A tyrosine, set in a loop just before a helix begins and accompanied by nearby arginines, marks the site studied here on photosystem II extrinsic protein U from Synechocystis sp.

Target sequence: ELNAVDAKLTTDFGQKIDLNNSDIRDFRGLRGFYPNLASEIIKNAPYDTVEEVLDIPGLSETQKSRLEANLGSFTVTEPSIELTSGDDRINPGVY

The starting design is a helical minibinder of 64 residues: SKEAIKEMVERVYRDYIEYMGGSSPTEFANMVVSSADNMNFSPKDAIPYIPEEYREVYIKYIQQ

Every structure and outcome below comes from prediction, and nothing has been measured. Each variant is made from the running best, initially the starting design, and compared with it.

## Variant 1

Q: What does M20F, in the binder's first helix, do to the ranking?

A: It ranks about the same and is not kept. Methionine lies against target Arg28, and the phenylalanine ring takes over that contact. Small shifts elsewhere around target Arg31 and Tyr95 bring no net advantage.

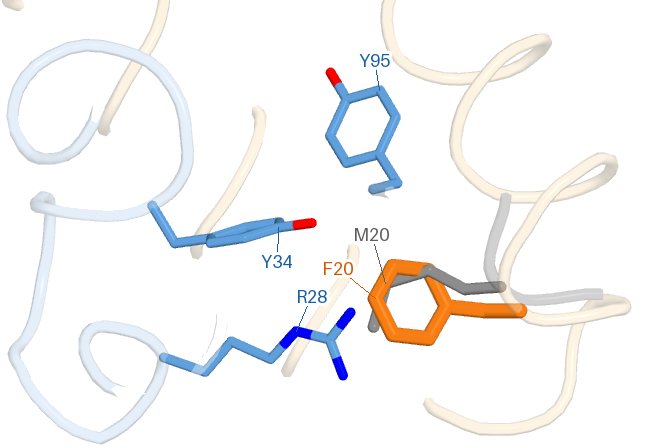
M20F with target Arg28, Tyr34 and Tyr95, showing the old side chain in gray, the new one in orange and target residues in blue. In every panel, a dashed line is a polar contact in that particular model; only those that persist from model to model count as bonds in the text.

## Variant 2

Q: How does R11E+M20E, which adds two acids to the first helix, fare?

A: The ranking hardly moves, so the starting design stays. Binder Arg11 only grazes target Tyr95, and Glu11 finds no lasting partner. Binder Glu20 replaces packing on target Arg28 with a salt bridge, and both touches and hydrogen-bonds to target Tyr34. The cost of stripping water from the acid may offset these gains.

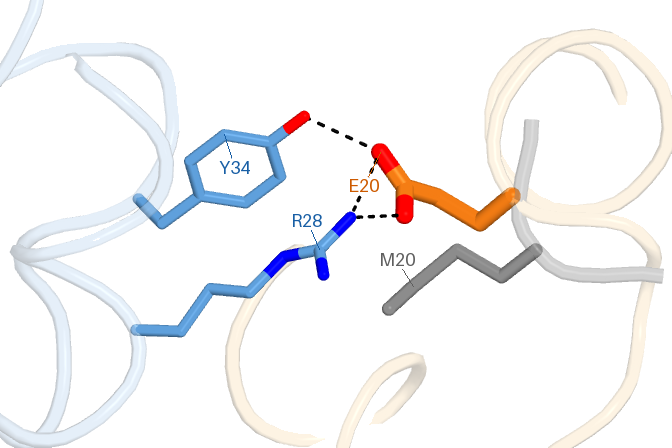
M20E beside target Arg28 and Tyr34.

## Variant 3

Q: What follows from N38K+P43E, in the second and third helices?

A: This variant ranks higher and becomes the running best. Binder Lys38 still rests on target Asn36, but packs against target Gln63 where the asparagine made a hydrogen bond. Binder Pro43 has no stable contact, whereas Glu43 forms salt bridges with target Arg31 and Arg66. Binder Asn40 also gains hydrogen bonds to target Thr62. Charge pairing is a plausible contributor, though neither substitution is tested alone.

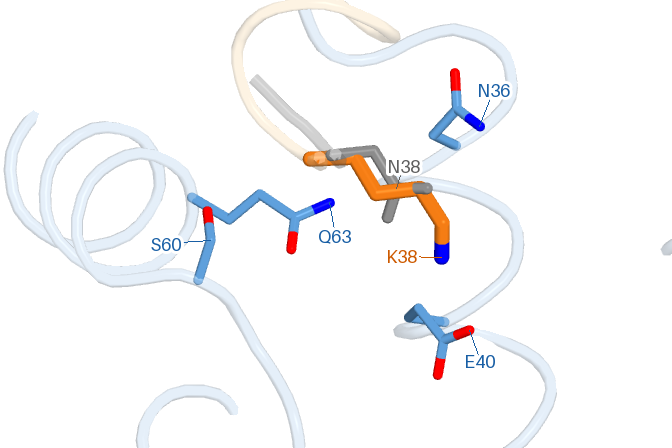
N38K among target Asn36, Glu40, Ser60 and Gln63.

## Variant 4

Q: How does the calculation treat S34D, in the second helix?

A: It is favored and carried forward. Binder Ser34 touches target Asn36 and hydrogen-bonds to its backbone and side chain. Aspartate keeps these contacts, adds a bond to the backbone of target Leu37, and fits against target Gly32, Tyr34 and Pro35. A target helix begins here, and the first turn of a helix exposes backbone NH groups. A short, negatively charged side chain probably caps them well.

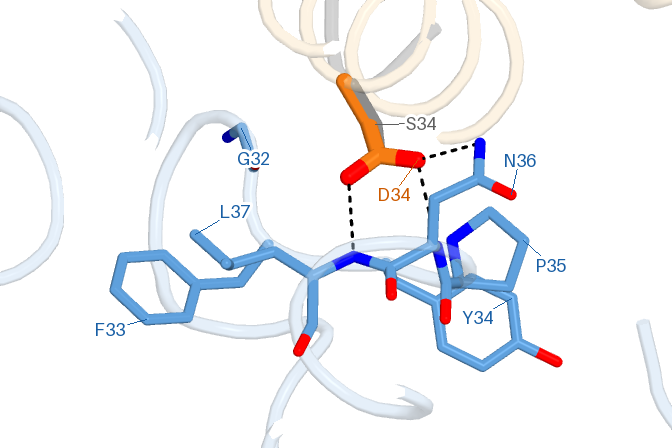
S34D with the target stretch from Gly32 to Leu37.

## Variant 5

Q: What is the effect of N40D, in the loop after the second helix?

A: The ranking is essentially unchanged, and the substitution is set aside. Both asparagine and aspartate hydrogen-bond to the backbone and side chain of target Thr62, so the charge seems to add little.

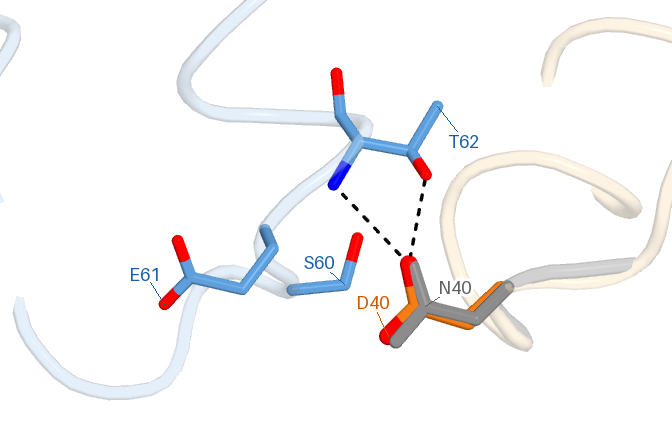
N40D near target Ser60, Glu61 and Thr62.

## Variant 6

Q: Where does S35D+N40D, pairing a second-helix substitution with the loop one, rank?

A: It ranks lower and is dropped. Binder Asp35 hydrogen-bonds to target Asn36 as serine does, and binder Asp40 preserves the bonds to target Thr62. Elsewhere, despite some gains, binder Asn30 loses its bond to the backbone of target Arg28, and binder Glu43 loses its salt bridge with target Arg31. Since N40D alone is neutral, suspicion falls on S35D.

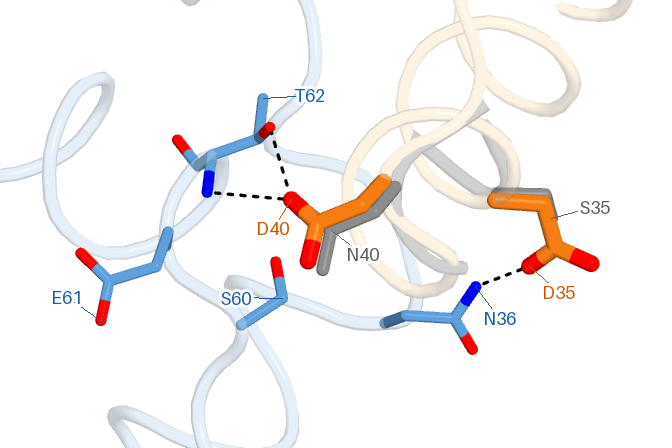
S35D+N40D with target Asn36, Ser60, Glu61 and Thr62.

## Variant 7

Q: What does S35D do by itself?

A: The calculation disfavors it, so serine stays. The hydrogen bond to target Asn36 survives, but binder Lys38 no longer packs on that residue, and binder Asn30 again lets go of the target Arg28 backbone. An extra acid beside binder Asp34 may shift how the helix sits in this version of the design.

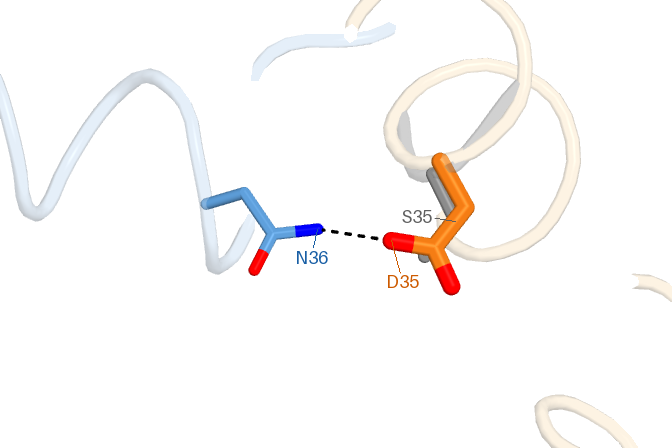
S35D next to target Asn36.

## Variant 8

Q: How does D34Q+D37H, both in the second helix, compare?

A: It ranks far worse and is discarded. In the running best, binder Asp34 bonds to the start of the target helix, while binder Asp37 forms a salt bridge with target Arg66. The variant cannot be placed reliably on the target, so its contacts are unknown. Losing both short acids probably removes key anchors, but their shares cannot be separated here.

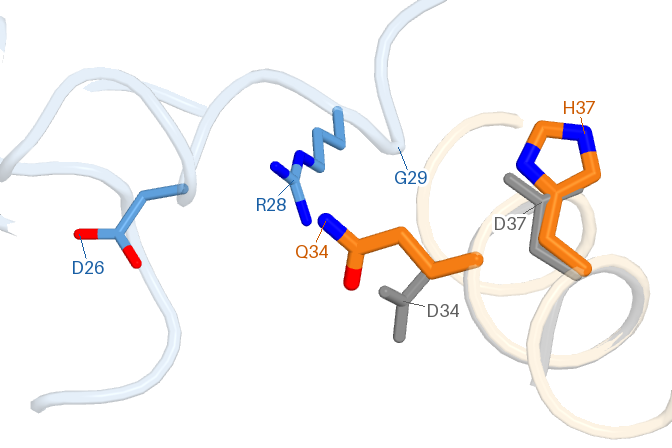
D34Q+D37H, with the old binder laid onto the new pose, near target Asp26, Arg28 and Gly29.

## Variant 9

Q: What happens when D15E lengthens an acid in the first helix?

A: The variant ranks level with the running best and is not adopted. Binder Asp15 leans on target Tyr95, while glutamate makes no persistent contact. That particular contact therefore appears dispensable.

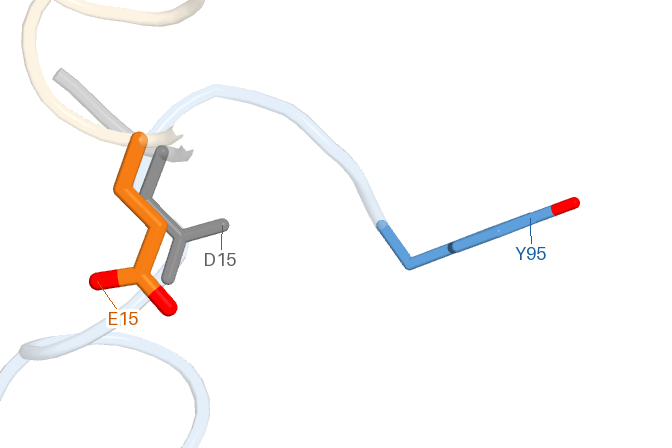
D15E with target Tyr95.

## Variant 10

Q: How does M20F fare in the current running best?

A: It ranks slightly higher and is kept. Binder Met20 now only brushes target Arg28, whereas phenylalanine packs against both Arg28 and Tyr34 of the target. A flat ring suits arginine and aromatic neighbors. The same substitution is neutral in variant 1, where it lacks the tyrosine contact, so its small benefit seems to depend on the surrounding interface.

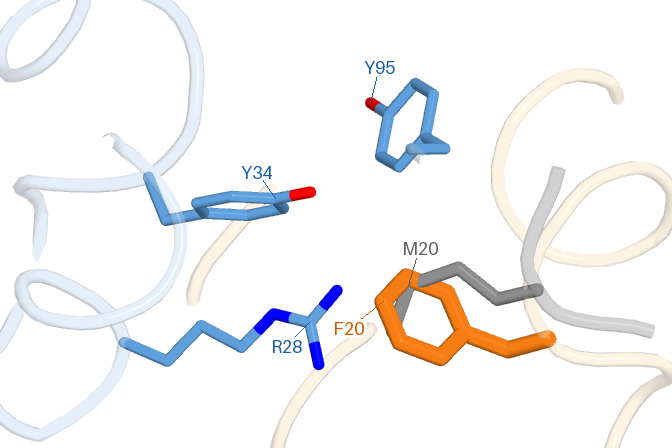
M20F among target Arg28, Tyr34 and Tyr95.

## Variant 11

Q: With binder Phe20 in place, what does N40D do?

A: Again the calculation has no clear preference, and asparagine stays. Either side chain makes the same hydrogen bonds to target Thr62. Binder Tyr19 slips off target Tyr95 without an evident penalty.

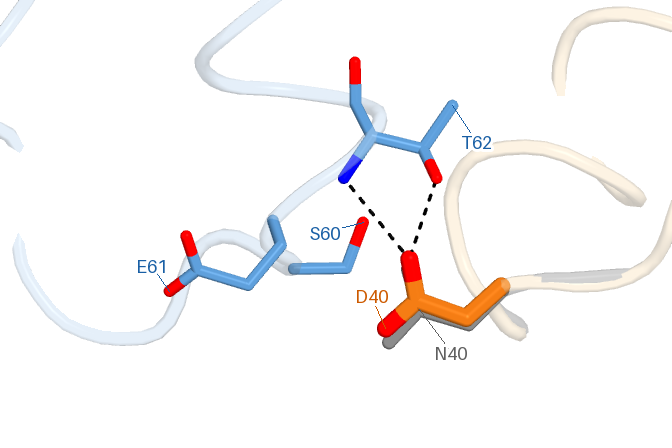
N40D beside target Ser60, Glu61 and Thr62.

## Variant 12

Q: What comes of E27D+E43Y, in the second and third helices?

A: The pair is slightly favored and joins the running best. At binder position 27, packing on target Arg28 gives way to a salt bridge. Binder Tyr43 exchanges glutamate's salt bridges with target Arg31 and Arg66 for a hydrogen bond to the latter. Binder Met31 also settles against target Tyr34 and Pro35. The small net gain cannot be assigned to either substitution.

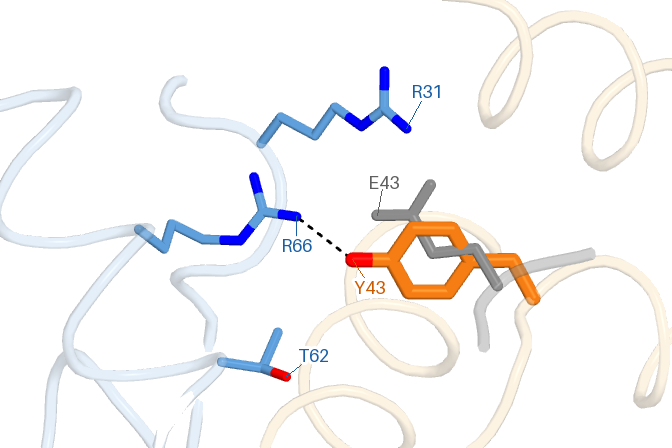
E43Y with target Arg31, Thr62 and Arg66.

## Variant 13

Q: Where does D34H, placing a ring in the second helix, rank?

A: It ranks far lower and is rejected. Aspartate bonds to the backbone of target Asn36 and Leu37, while histidine yields no trustworthy arrangement of the complex. Bulkier and without a negative charge, it probably cannot fit or cap that helix end. Here a single substitution is enough to disrupt the predicted binding.

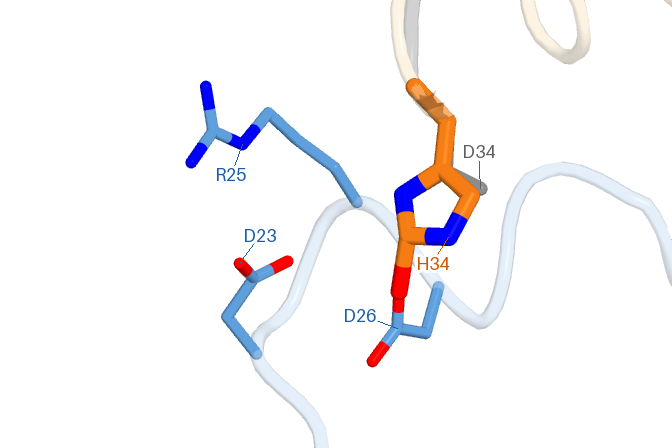
D34H, with the old binder superimposed on the new pose, near target Asp23, Arg25 and Asp26.

## Variant 14

Q: How does S35D+N40D+Y43E, spanning the second helix to the third, compare?

A: It roughly ties, leaving the running best as it is. Binder Asp35 retains the bond to target Asn36, Asp40 adds one to the backbone of target Thr62, and Glu43 restores salt bridges with target Arg31 and Arg66. Binder Met31 loses its packing on target Tyr34 and Pro35. The earlier cost of S35D may be offset or simply absent here; the contacts do not settle which.

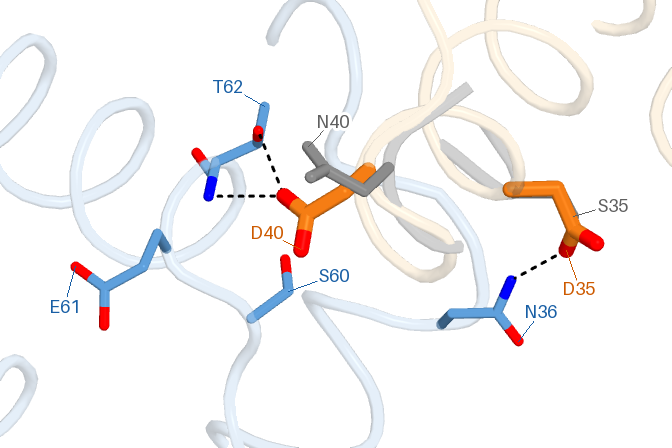
S35D+N40D near target Asn36, Ser60, Glu61 and Thr62.

## Variant 15

Q: What happens when D34S restores the starting serine?

A: The variant ranks worse, and aspartate is retained. Serine still bonds to target Asn36, but gives up the backbone bond to target Leu37 and the packing on target Gly32 and Tyr34. This mirrors variant 4. Serine costs less than histidine, probably because it fits the space and provides part of the cap.

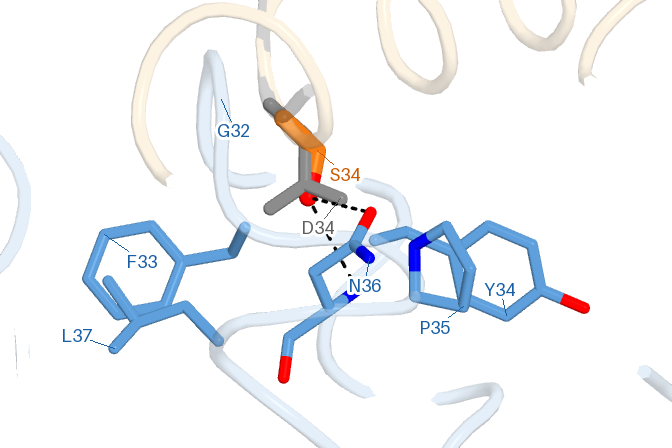
D34S with the target segment from Gly32 to Leu37.

## Variant 16

Q: What is the result of D27L+N40D+Y43E, in the second helix, the loop and the third helix?

A: It ranks better, and all three substitutions are carried forward. Binder Leu27 trades the salt bridge with target Arg28 for packing on both Arg28 and Tyr34. Binder Asp40 adds a bond to the target Thr62 backbone, and binder Glu43 turns a hydrogen bond with target Arg66 into a salt bridge. Binder Phe20 also reaches target Tyr95, and binder Asn30 bonds to the target Tyr34 backbone.

Leucine plausibly helps by covering the tyrosine ring and the arginine's hydrocarbon stem. Variant 14 shares the other two substitutions, but it also carries S35D, so it does not isolate leucine's effect.

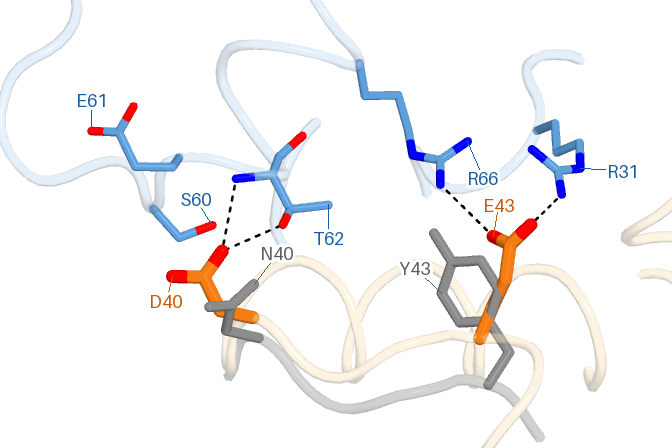
N40D+Y43E with target Arg31, Ser60, Glu61, Thr62 and Arg66.

## Variant 17

Q: How does L27E+Q64W, altering the second helix and the last residue, fare?

A: It is strongly disfavored and not kept. Binder Glu27 packs on target Arg28 and forms a salt bridge with it, but lacks leucine's contact with target Tyr34. Binder Trp64 bonds through its backbone to target Arg31, which glutamine only skims. Meanwhile, binder Asn30 loses bonds to the backbone of target Leu30 and Phe33, and binder Phe20 leaves target Tyr95. Lost nonpolar packing may be responsible, although the bulky tryptophan could also contribute.

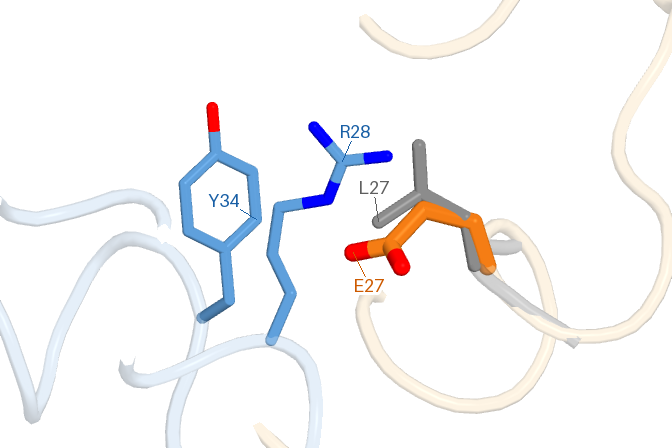
L27E beside target Arg28 and Tyr34.

## Variant 18

Q: What does N30Y, in the second helix, do to the ranking?

A: The design falls far lower, so asparagine stays. Binder Asn30 hydrogen-bonds to the backbone of target Arg28, Leu30, Gly32, Phe33 and Tyr34. Tyrosine merely rests against target Gly29, Leu30 and Arg31, and binder Leu27 comes off target Tyr34. A compact amide can both donate and accept hydrogen bonds within a loop, a role the large ring seems unable to fill.

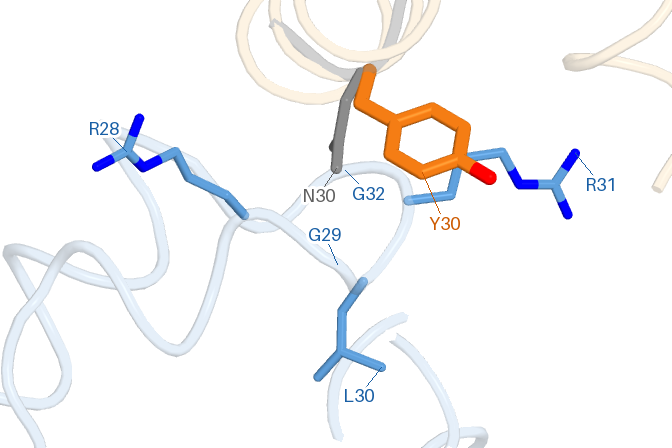
N30Y, with the old binder overlaid on the new pose, alongside target Arg28 through Gly32.

## What the target wants

The overall best is variant 16, which ranks far higher than the start and has a confidently predicted interface. It carries M20F+E27L+S34D+N38K+N40D+P43E.

Final sequence: SKEAIKEMVERVYRDYIEYFGGSSPTLFANMVVDSADKMDFSEKDAIPYIPEEYREVYIKYIQQ

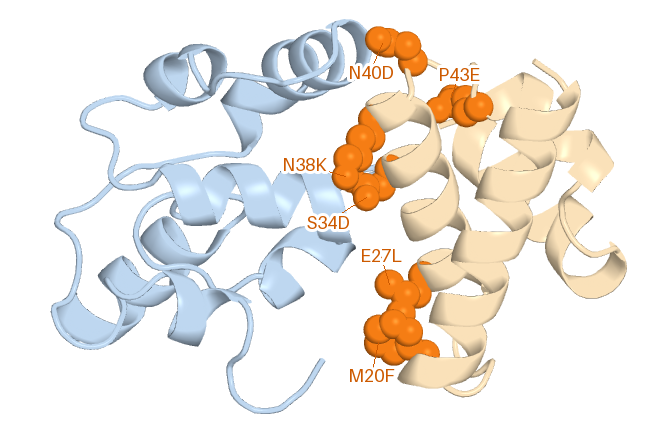
The final complex, with the target pale blue, the binder pale orange and side chains that differ from the start as orange spheres.

Above all, the predictions favor short polar side chains that bond to the target's backbone. Binder Asn30 engages the loop around target Gly32, and binder Asp34 meets the helix start at target Asn36 and Leu37. Both are supported by single substitutions.

Beside this core, the favored design covers target Arg28 and Tyr34 with nonpolar side chains, binder Phe20 and Leu27. The ring's benefit is slight, and leucine is tested only in combination. On the other flank, binder Asp37 and Glu43 pair with target Arg66, while binder Lys38 lies along target Asn36 and Gln63. These too are judged only in combination, and tyrosine is also tolerated at binder position 43. Either asparagine or aspartate serves at binder position 40.

The predictions argue against bulky replacements at binder positions 30 and 34, serine at 34, and glutamate at 27 combined with tryptophan at 64. Aspartate at binder position 35 is disfavored alone and at best neutral in combination. An added salt bridge does not guarantee a higher rank, so preserving the close fit to the target's backbone comes first.